Student: A tryptophan sits in one of the helices of this site. What protein is it part of?

Tutor: A putative bacterial PIN-family toxin from a toxin-antitoxin system. The structures and binding effects we discuss are all computed, not measured.

Student: The target sequence is: MRVMLDTNVLISMALFPNPQVLRIMEVVTWKYDLVISTYVIDEFREVVARKFPGYLSSVDRFLARLDYESAVMPLHIPENLYQIRDPNDYPILYAATHSNVDIFVTGDKDFADVRLTYPEILTPAEFLERYADGKSIVE

The starting 75-residue minibinder, our first reference, is: MTFEEEVARLIIEVLEESDDDEEAARRAMALIVELRLDVRPRARQSGNPEEKKEYEEQYKFLREIFVEVYDYFRN

Co-folded model of the target and the binder:
């Protein structure tokens, strides 16, 4: 099972971790296959450079150590495939629907109104409720 | 020095480096995440069952100490 994370989940994991994202990271990396699109990686770097410029080296160290498949996305994508309020989220949704992932994990409310049969779009809490078995993977 | 003692020492050093409790906690928790990223491939790639179990226990310990740091600094 292939799981994609949105940019804000990655920022939390790398820079502002909490028990929820630590648990997501454990579940995804031990039980499943983590996929991150080049759009999400680019946005992650852009947001950190703009909002948290002192943390850019932390981003590079985190990505170098994280075990994930990079989903290489095209520079030009078709317009009007999806109706979404924030145009910055359109490439992210395109990546989620074109990377052959089963689950897209996001806390962003803009994705709550997106109705897709595939992938499943879940909040962090919903993902843990459905796909974490309540015990630590290592015990 | 055990793995647990080494991790505790590193965390204390990070906590003592900053006058700002929030930044100190953030750096300590980010360090723990980095250590877990290093331990996981060793546990997964180990061909020796005793080494694999040891790395898995280290991975679990790192979650436990993460929660302790998080709870200590939580308002």
């Amino acid at each position: 099972m292939r799981v994609m994370l949105d940019t804000n989940v990655l920022i939390s994991m790398a820079l502002f971790p909490n028990p929820q994202v630590l648990r997501i990271m454990e579940v995804v990396t031990w039980k499943y296959d983590l996929v991150i699109s080049t759009y999400v990686i680019d946005e992650f770097r852009e947001v950190v450079a703009r909002k948290f410029p002192g943390y850019l080296s932390s981003v590079d160290r985190f990505l170098a150590r994280l075990d994930y498949e990079s989903a290489v996305m095209p520079l030009h994508i078709p317009e009007n495939l999806y109706q979404i309020r924030d145009p910055n989220d359109y490439p992210i949704l395109y990546a989620a629907t074109h990377s052959n992932v089963d689950i897209f994990v996001t806390g962003d409310k803009d994705f709550a109104d997106v109705r897709l049969t595939y992938p499943e779009i879940l909040t962090p809490a919903e993902f843990l409720e459905r796909y974490a078995d309540g015990k630590s993977i290592v015990e | 020095m055990t793995f647990e003692e080494e991790v505790a020492r590193l965390i204390i050093e990070v906590l003592e480096e900053s006058d700002d409790d929030e930044e100190a906690a953030r750096r300590a928790m980010a360090l723990i995440v980095e250590l877990r990223l290093d331990v996981r491939p060793r546990a997964r790639q180990s061909g020796n069952p005793e080494e694999k179990k040891e790395y898995e226990e280290q991975y679990k310990f790192l979650r436990e100490i993460f929660v302790e740091v998080y709870d200590y600094f939580r308002n």

True or false: arginine 40 to threonine, in binder helix 2, boosts affinity.

Tutor: True, predicted affinity goes up, and this becomes the reference. Arg40 touches target Thr29 and Trp30, hydrogen bonding to the Thr29 backbone and forming a salt bridge with Asp67. Thr40 keeps only the Trp30 contact, so a compact side chain may fit better beside that ring.

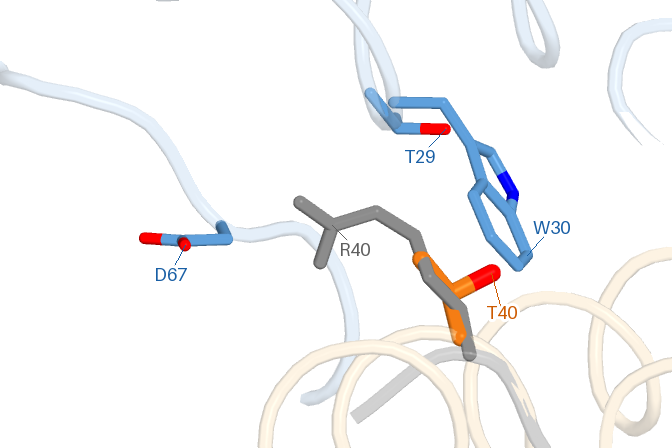
Arginine 40 to threonine near target Thr29, Trp30 and Asp67, with the old side chain gray, the new orange and the target blue. Only one of the repeated predictions is pictured each time, with dashes for its possible hydrogen bonds; some don't hold up in repeat predictions, and the text doesn't count them.

Student: What is your verdict on arginine 26 to glutamate, lysine 60 to valine, arginine 63 to isoleucine and phenylalanine 66 to tyrosine?

Tutor: Very unfavourable; predicted binding drops sharply, with no reliable placement. Binder Arg26 normally grips target Leu15, Phe16 and Tyr55, while in helix 3 Arg63 pairs with target Glu139 and Phe66 covers target Pro17 through Pro19. Any of these could be at fault.

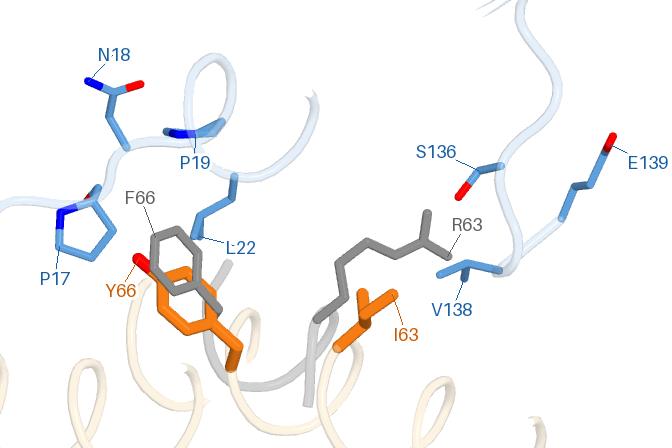
Phenylalanine 66 to tyrosine and arginine 63 to isoleucine near target Pro17, Leu22 and Glu139.

Student: Are valine 14 to isoleucine, arginine 26 to glutamine, arginine 36 to leucine and arginine 63 to tyrosine harmful?

Tutor: No, predicted neutral, so the reference stays. Binder position 14 lies off the interface, and Gln26 retains only target Phe16. Leu36 and Tyr63 give up salt bridges but touch target Met25 and Val138 respectively, which may compensate.

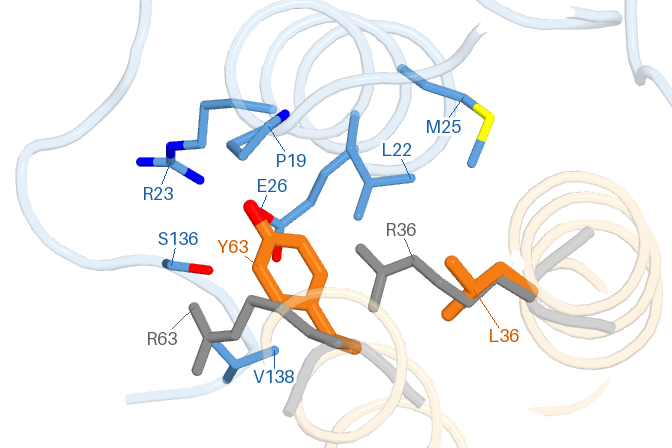
Arginine 63 to tyrosine and arginine 36 to leucine near target Leu22, Met25 and Val138.

Student: Do methionine 29 to glycine, valine 33 to glutamine, arginine 36 to leucine and arginine 63 to histidine make a weaker or stronger partner?

Tutor: Much weaker, by prediction. Gln33 hydrogen bonds to the target's Met13 backbone but leaves Phe62, and His63 loses target Glu139. A polar group in a greasy patch may be costly, and glycine may loosen helix 2.

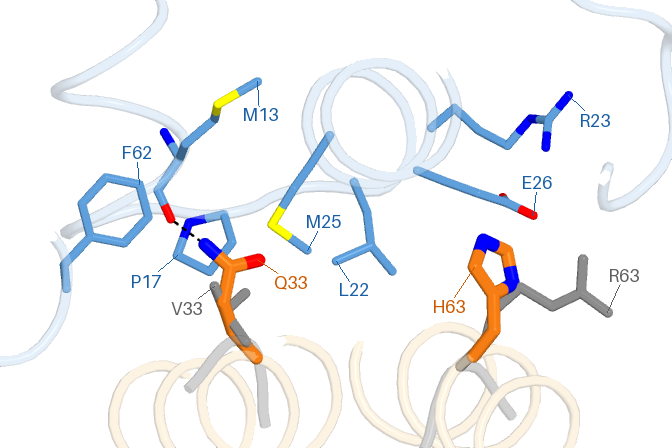
Valine 33 to glutamine and arginine 63 to histidine near target Met13, Leu22 and Phe62.

Student: True or false: arginine 44 to leucine with glutamate 56 to aspartate raises affinity.

Tutor: False; expected affinity falls steeply, and the binder's position becomes uncertain. Arg44 rests on target Trp30 and hydrogen bonds to the Thr29 backbone, which leucine's side chain cannot do. Asp56 may also be too short to reach target Val138.

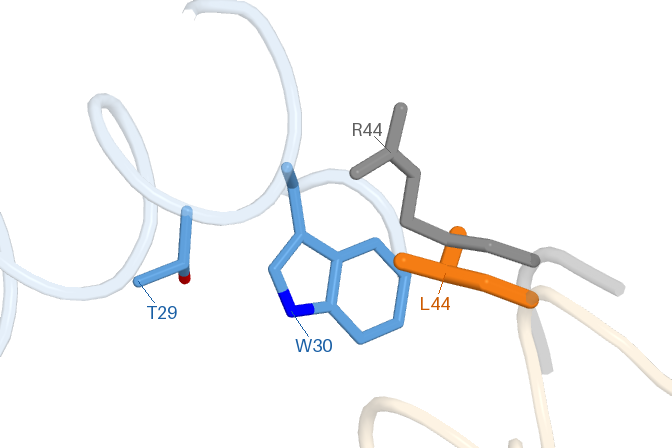
Arginine 44 to leucine near target Thr29 and Trp30.

Student: How would you judge threonine 40 to serine?

Tutor: Neutral; predicted binding is flat, and threonine stays. Ser40 only grazes target Trp30, while binder Arg44 gains a salt bridge to target Asp67. Threonine's methyl group seems dispensable.

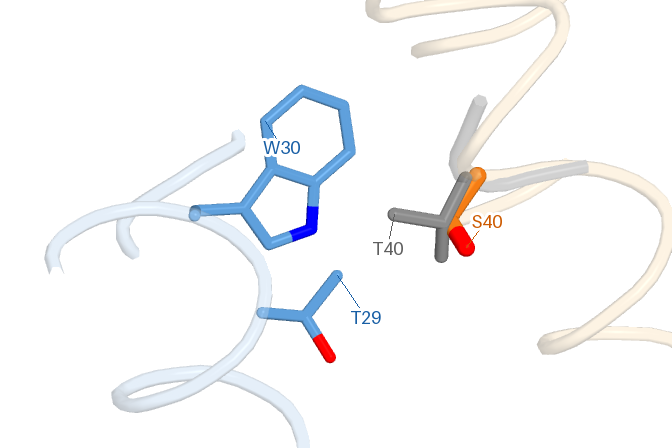
Threonine 40 to serine near target Thr29 and Trp30.

Student: Would leucine 37 to tyrosine, arginine 44 to methionine, glutamate 56 to glutamine and tyrosine 59 to glutamate hurt?

Tutor: Yes, they are predicted to be very harmful, leaving no trustworthy complex. Binder Leu37 nestles against target Met25, Phe62 and Arg65, where tyrosine may be too big. Glu59 also replaces a ring lying on target Trp30 with an acid that might repel target Glu26.

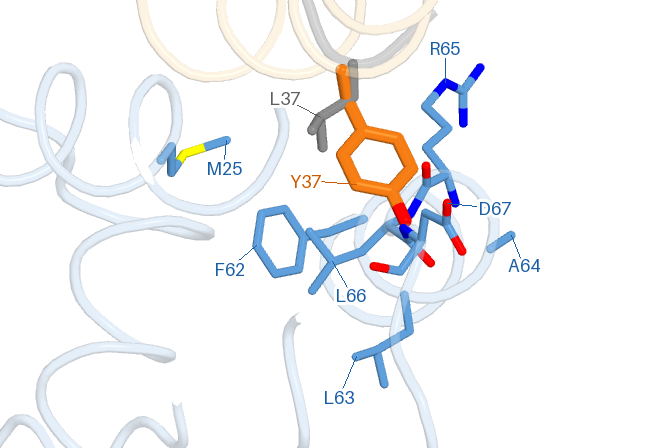
Leucine 37 to tyrosine, laid onto the earlier design's pose, near target Met25, Phe62 and Arg65.

Student: Is the arginine 36 to threonine variant weaker or stronger?

Tutor: Apparently neither in the prediction, so it is not kept. Thr36 loses target Leu22 and the salt bridge to Glu26, and just brushes Met25. That charge pair seems to add little overall.

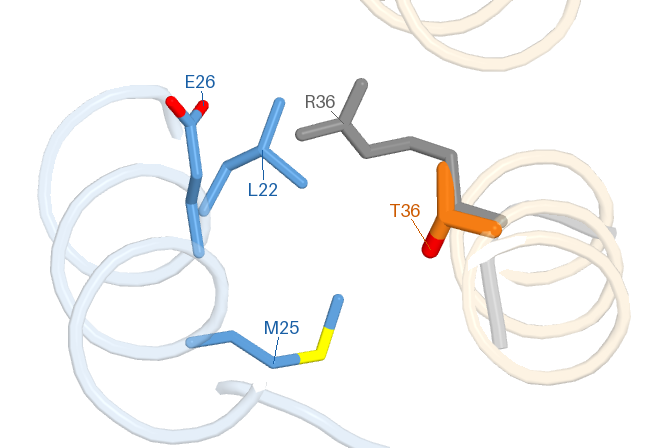
Arginine 36 to threonine near target Leu22, Met25 and Glu26.

Student: True or false: methionine 29 to glutamate with tyrosine 70 to isoleucine improves affinity.

Tutor: False; computed affinity goes down. Binder position 29 hardly meets target Pro17 either way, but Ile70 loses the tyrosine's contacts with target Asn18 and Pro19. Rings stack well on proline, so that loss is a plausible cause.

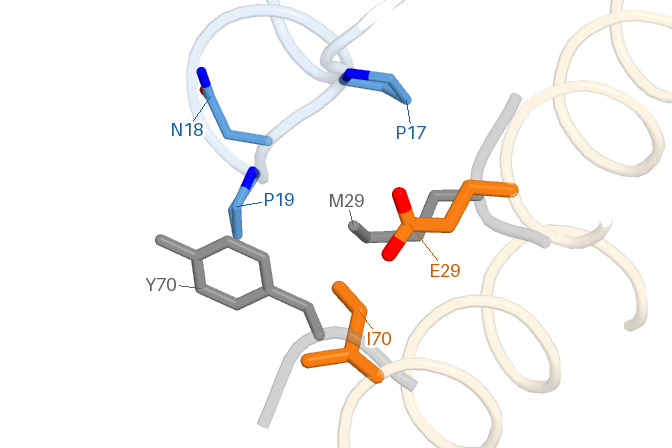
Tyrosine 70 to isoleucine and methionine 29 to glutamate near target Pro17, Asn18 and Pro19.

Student: Your verdict on valine 33 to tyrosine, arginine 36 to asparagine, phenylalanine 66 to asparagine and tyrosine 70 to tryptophan?

Tutor: Strongly unfavourable; predicted binding plunges, and no dependable arrangement emerges. Tyr33 may overfill valine's space among target Pro17, Met25 and Phe62, while Asn66 removes hydrophobic cover from target Leu22. The edits cannot be judged separately.

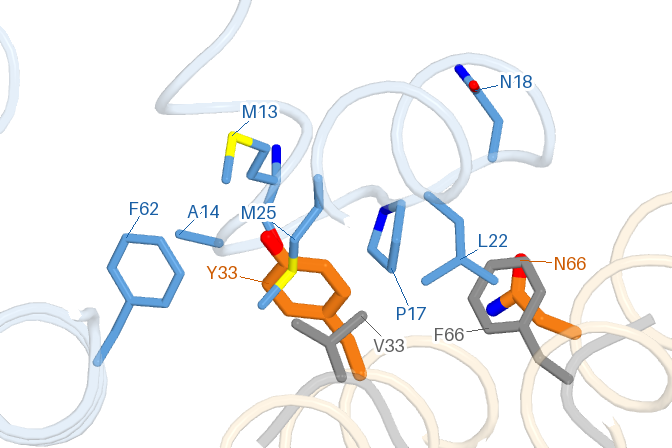
Valine 33 to tyrosine and phenylalanine 66 to asparagine near target Pro17, Leu22, Met25 and Phe62.

Student: Is arginine 36 to isoleucine with tyrosine 70 to tryptophan likely to be harmful?

Tutor: No, predicted beneficial, and both enter the reference. Ile36 trades target Leu22 and Glu26 for Met25, and Trp70 keeps target Asn18 and Pro19 under a broader ring. Either could supply better nonpolar packing.

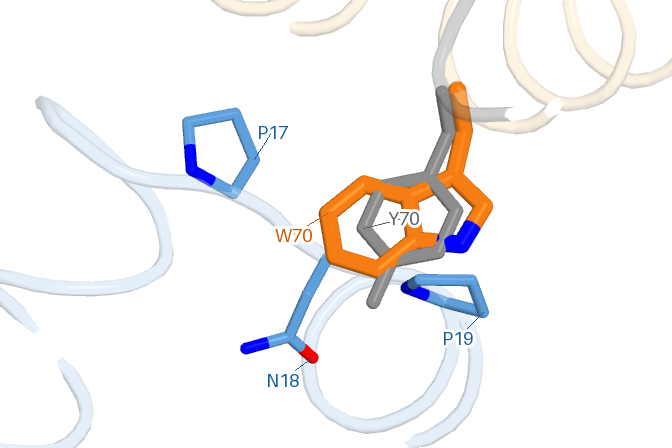
Tyrosine 70 to tryptophan near target Pro17, Asn18 and Pro19.

Student: Weaker or stronger with arginine 63 to glutamate and phenylalanine 66 to asparagine?

Tutor: Far weaker, as modelled. Binder Arg63 now pairs with target Glu26 and hydrogen bonds to Ser136 and the Val138 backbone, whereas Glu63 puts acid beside acid. Asn66 bonds to the target's Pro17 backbone but loses Asn18 and Pro19. Repulsion and lost packing may both matter.

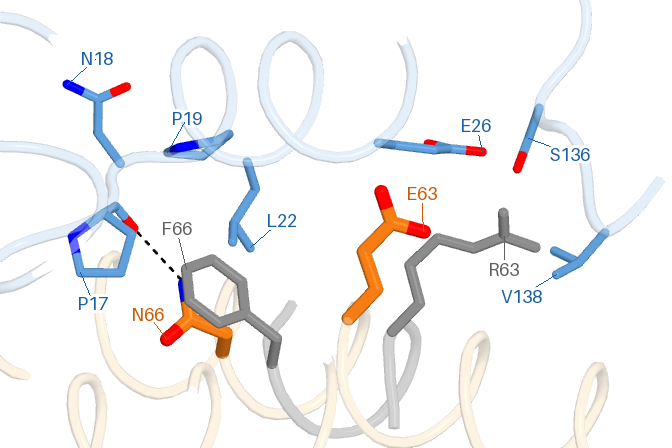
Arginine 63 to glutamate and phenylalanine 66 to asparagine near target Pro17, Leu22 and Glu26.

Student: True or false: alanine 30 to isoleucine, isoleucine 36 to methionine, arginine 44 to lysine and valine 67 to leucine boost affinity.

Tutor: True, expected affinity rises, and all four join the reference. Ile30 reaches target Leu15 and Tyr55, Met36 spans target Leu22 and Met25, and Leu67 meets target Pro19. Lys44 preserves the backbone bond to target Thr29. The added hydrophobic contact probably helps, though no one edit can be credited.

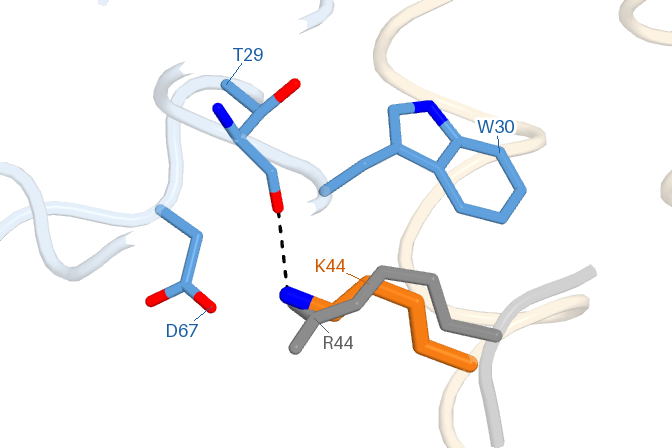
Arginine 44 to lysine near target Thr29, Trp30 and Asp67.

Student: How do you rate threonine 40 to valine with arginine 63 to tyrosine?

Tutor: Neutral; computed binding holds steady, and neither is kept. Val40 loses a hydrogen bond to target Trp30 but still leans on it. Tyr63 exchanges arginine's polar contacts for packing against target Leu22 and Val138, apparently an even trade.

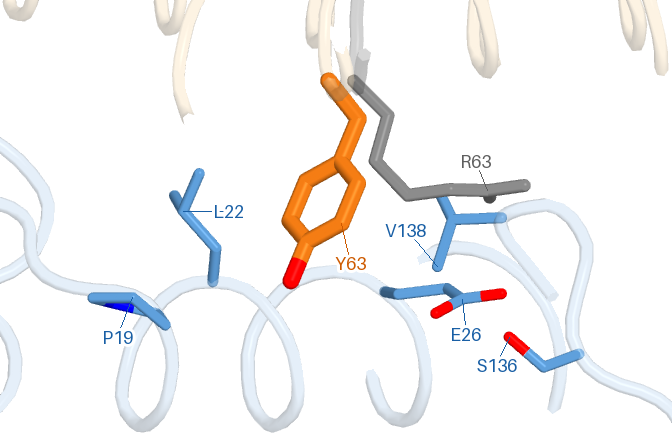
Arginine 63 to tyrosine near target Leu22, Glu26 and Val138.

Student: Any harm in glutamate 23 to lysine, glutamate 34 to tryptophan, aspartate 38 to methionine and phenylalanine 66 to valine?

Tutor: No, they are predicted neutral, and the reference stands. Lys23 loses the hydrogen bond to target Tyr55, salt bridges to target Arg61 and Arg65 disappear, and Val66 touches only target Leu22. Binder Trp34 lies along both arginines and bonds to Arg61's backbone, perhaps offsetting the losses.

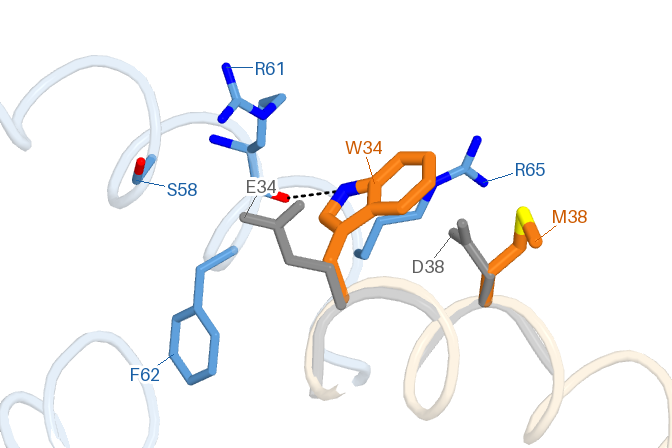
Glutamate 34 to tryptophan and aspartate 38 to methionine near target Arg61 and Arg65.

Student: Which way do glutamate 23 to lysine, glutamate 34 to aspartate, lysine 44 to glutamate and leucine 67 to isoleucine move binding?

Tutor: Toward weaker, the prediction says. Lys23 again misses target Tyr55, while Ile67 keeps target Pro19. The likelier culprits are the shorter Asp34, which loses its salt bridge to target Arg61, and Glu44, which brings negative charge near target Asp67.

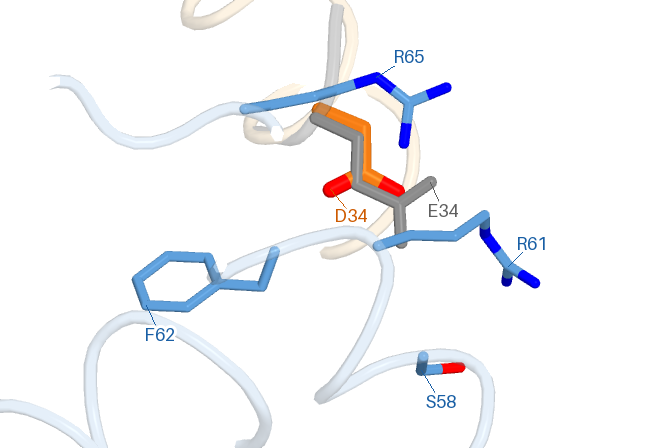
Glutamate 34 to aspartate near target Arg61, Phe62 and Arg65.

Student: True or false: lysine 44 to isoleucine with phenylalanine 66 to leucine increases affinity.

Tutor: False; predicted affinity stays level, so neither is adopted. Ile44 keeps target Trp30 without bonding to Thr29, and Leu66 keeps only target Leu22. That backbone bond thus seems optional, and the contacts do not explain why leucine at 44 accompanied a steep drop earlier.

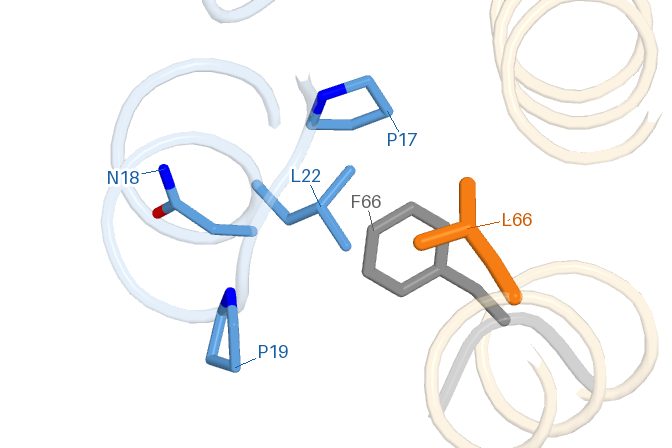
Phenylalanine 66 to leucine near target Pro17, Pro19 and Leu22.

Student: What verdict does glutamate 23 to aspartate get?

Tutor: Neutral; modelled binding is unchanged, and glutamate stays. Either acid hydrogen bonds to target Tyr55, so length seems unimportant here.

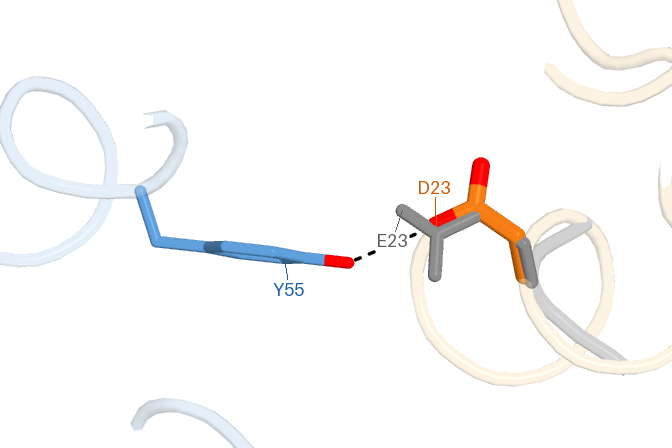
Glutamate 23 to aspartate near target Tyr55.

Student: Is leucine 37 to phenylalanine with glutamate 56 to lysine harmful?

Tutor: Yes, predicted harmful. Both keep their partners, but binder Val33 loses target Met25 and Phe62, and binder Met36 loses Met25. The larger Phe37 may push its neighbours away, although the charge reversal at 56 could contribute.

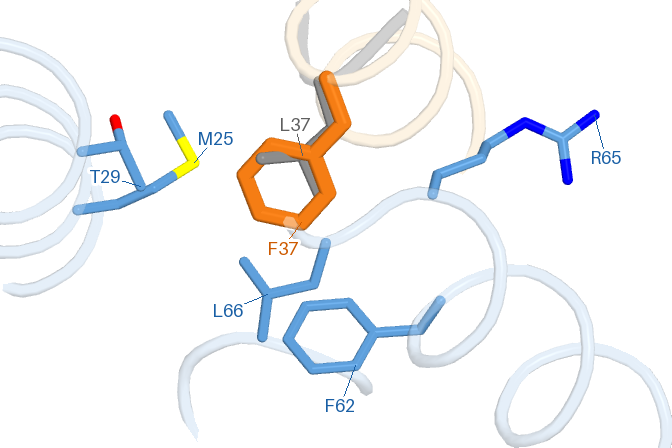
Leucine 37 to phenylalanine near target Met25, Phe62, Arg65 and Leu66.

Student: Which design is best overall?

Tutor: The reference carrying Ile30, Met36, Thr40, Lys44, Leu67 and Trp70. It is predicted to bind far better than the start, with a confidently modelled interface. Its sequence is: MTFEEEVARLIIEVLEESDDDEEAARRAMILIVELMLDVTPRAKQSGNPEEKKEYEEQYKFLREIFLEVWDYFRN

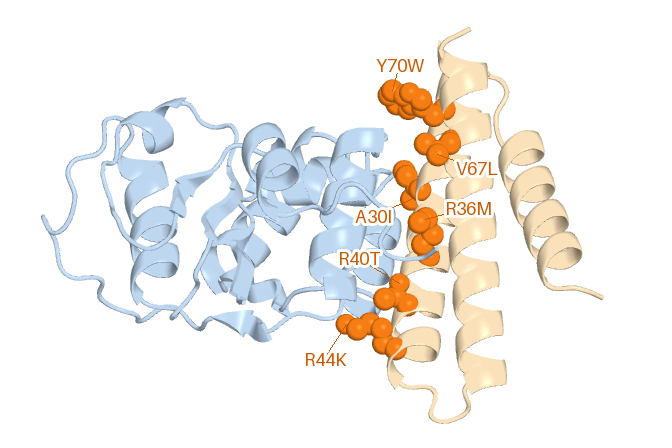
The final complex, with the target pale blue, the binder pale orange and side chains that differ from the start as orange spheres.

Student: So what does this target want from a binder?

Tutor: The predictions favor a hydrophobic face on helix 2: Ile30 against target Leu15 and Tyr55, and Val33, Met36 and Leu37 around target Met25. Beside target Trp30 they favor a small residue at binder position 40, with Tyr59 retained. On helix 3, the best design covers target Pro19 with Phe66, Leu67 and Trp70, though smaller hydrophobic residues are tolerated at 66. Binder position 63 accepts arginine or tyrosine, and several salt bridges appear replaceable.

They disfavor acids at binder positions 44, 59 and 63, near target Asp67 and Glu26, as well as aromatic bulk at 33 or 37, polar side chains at 33 or 66, and loss of the ring at 70. Those warnings come from combined edits, so each remains an inference.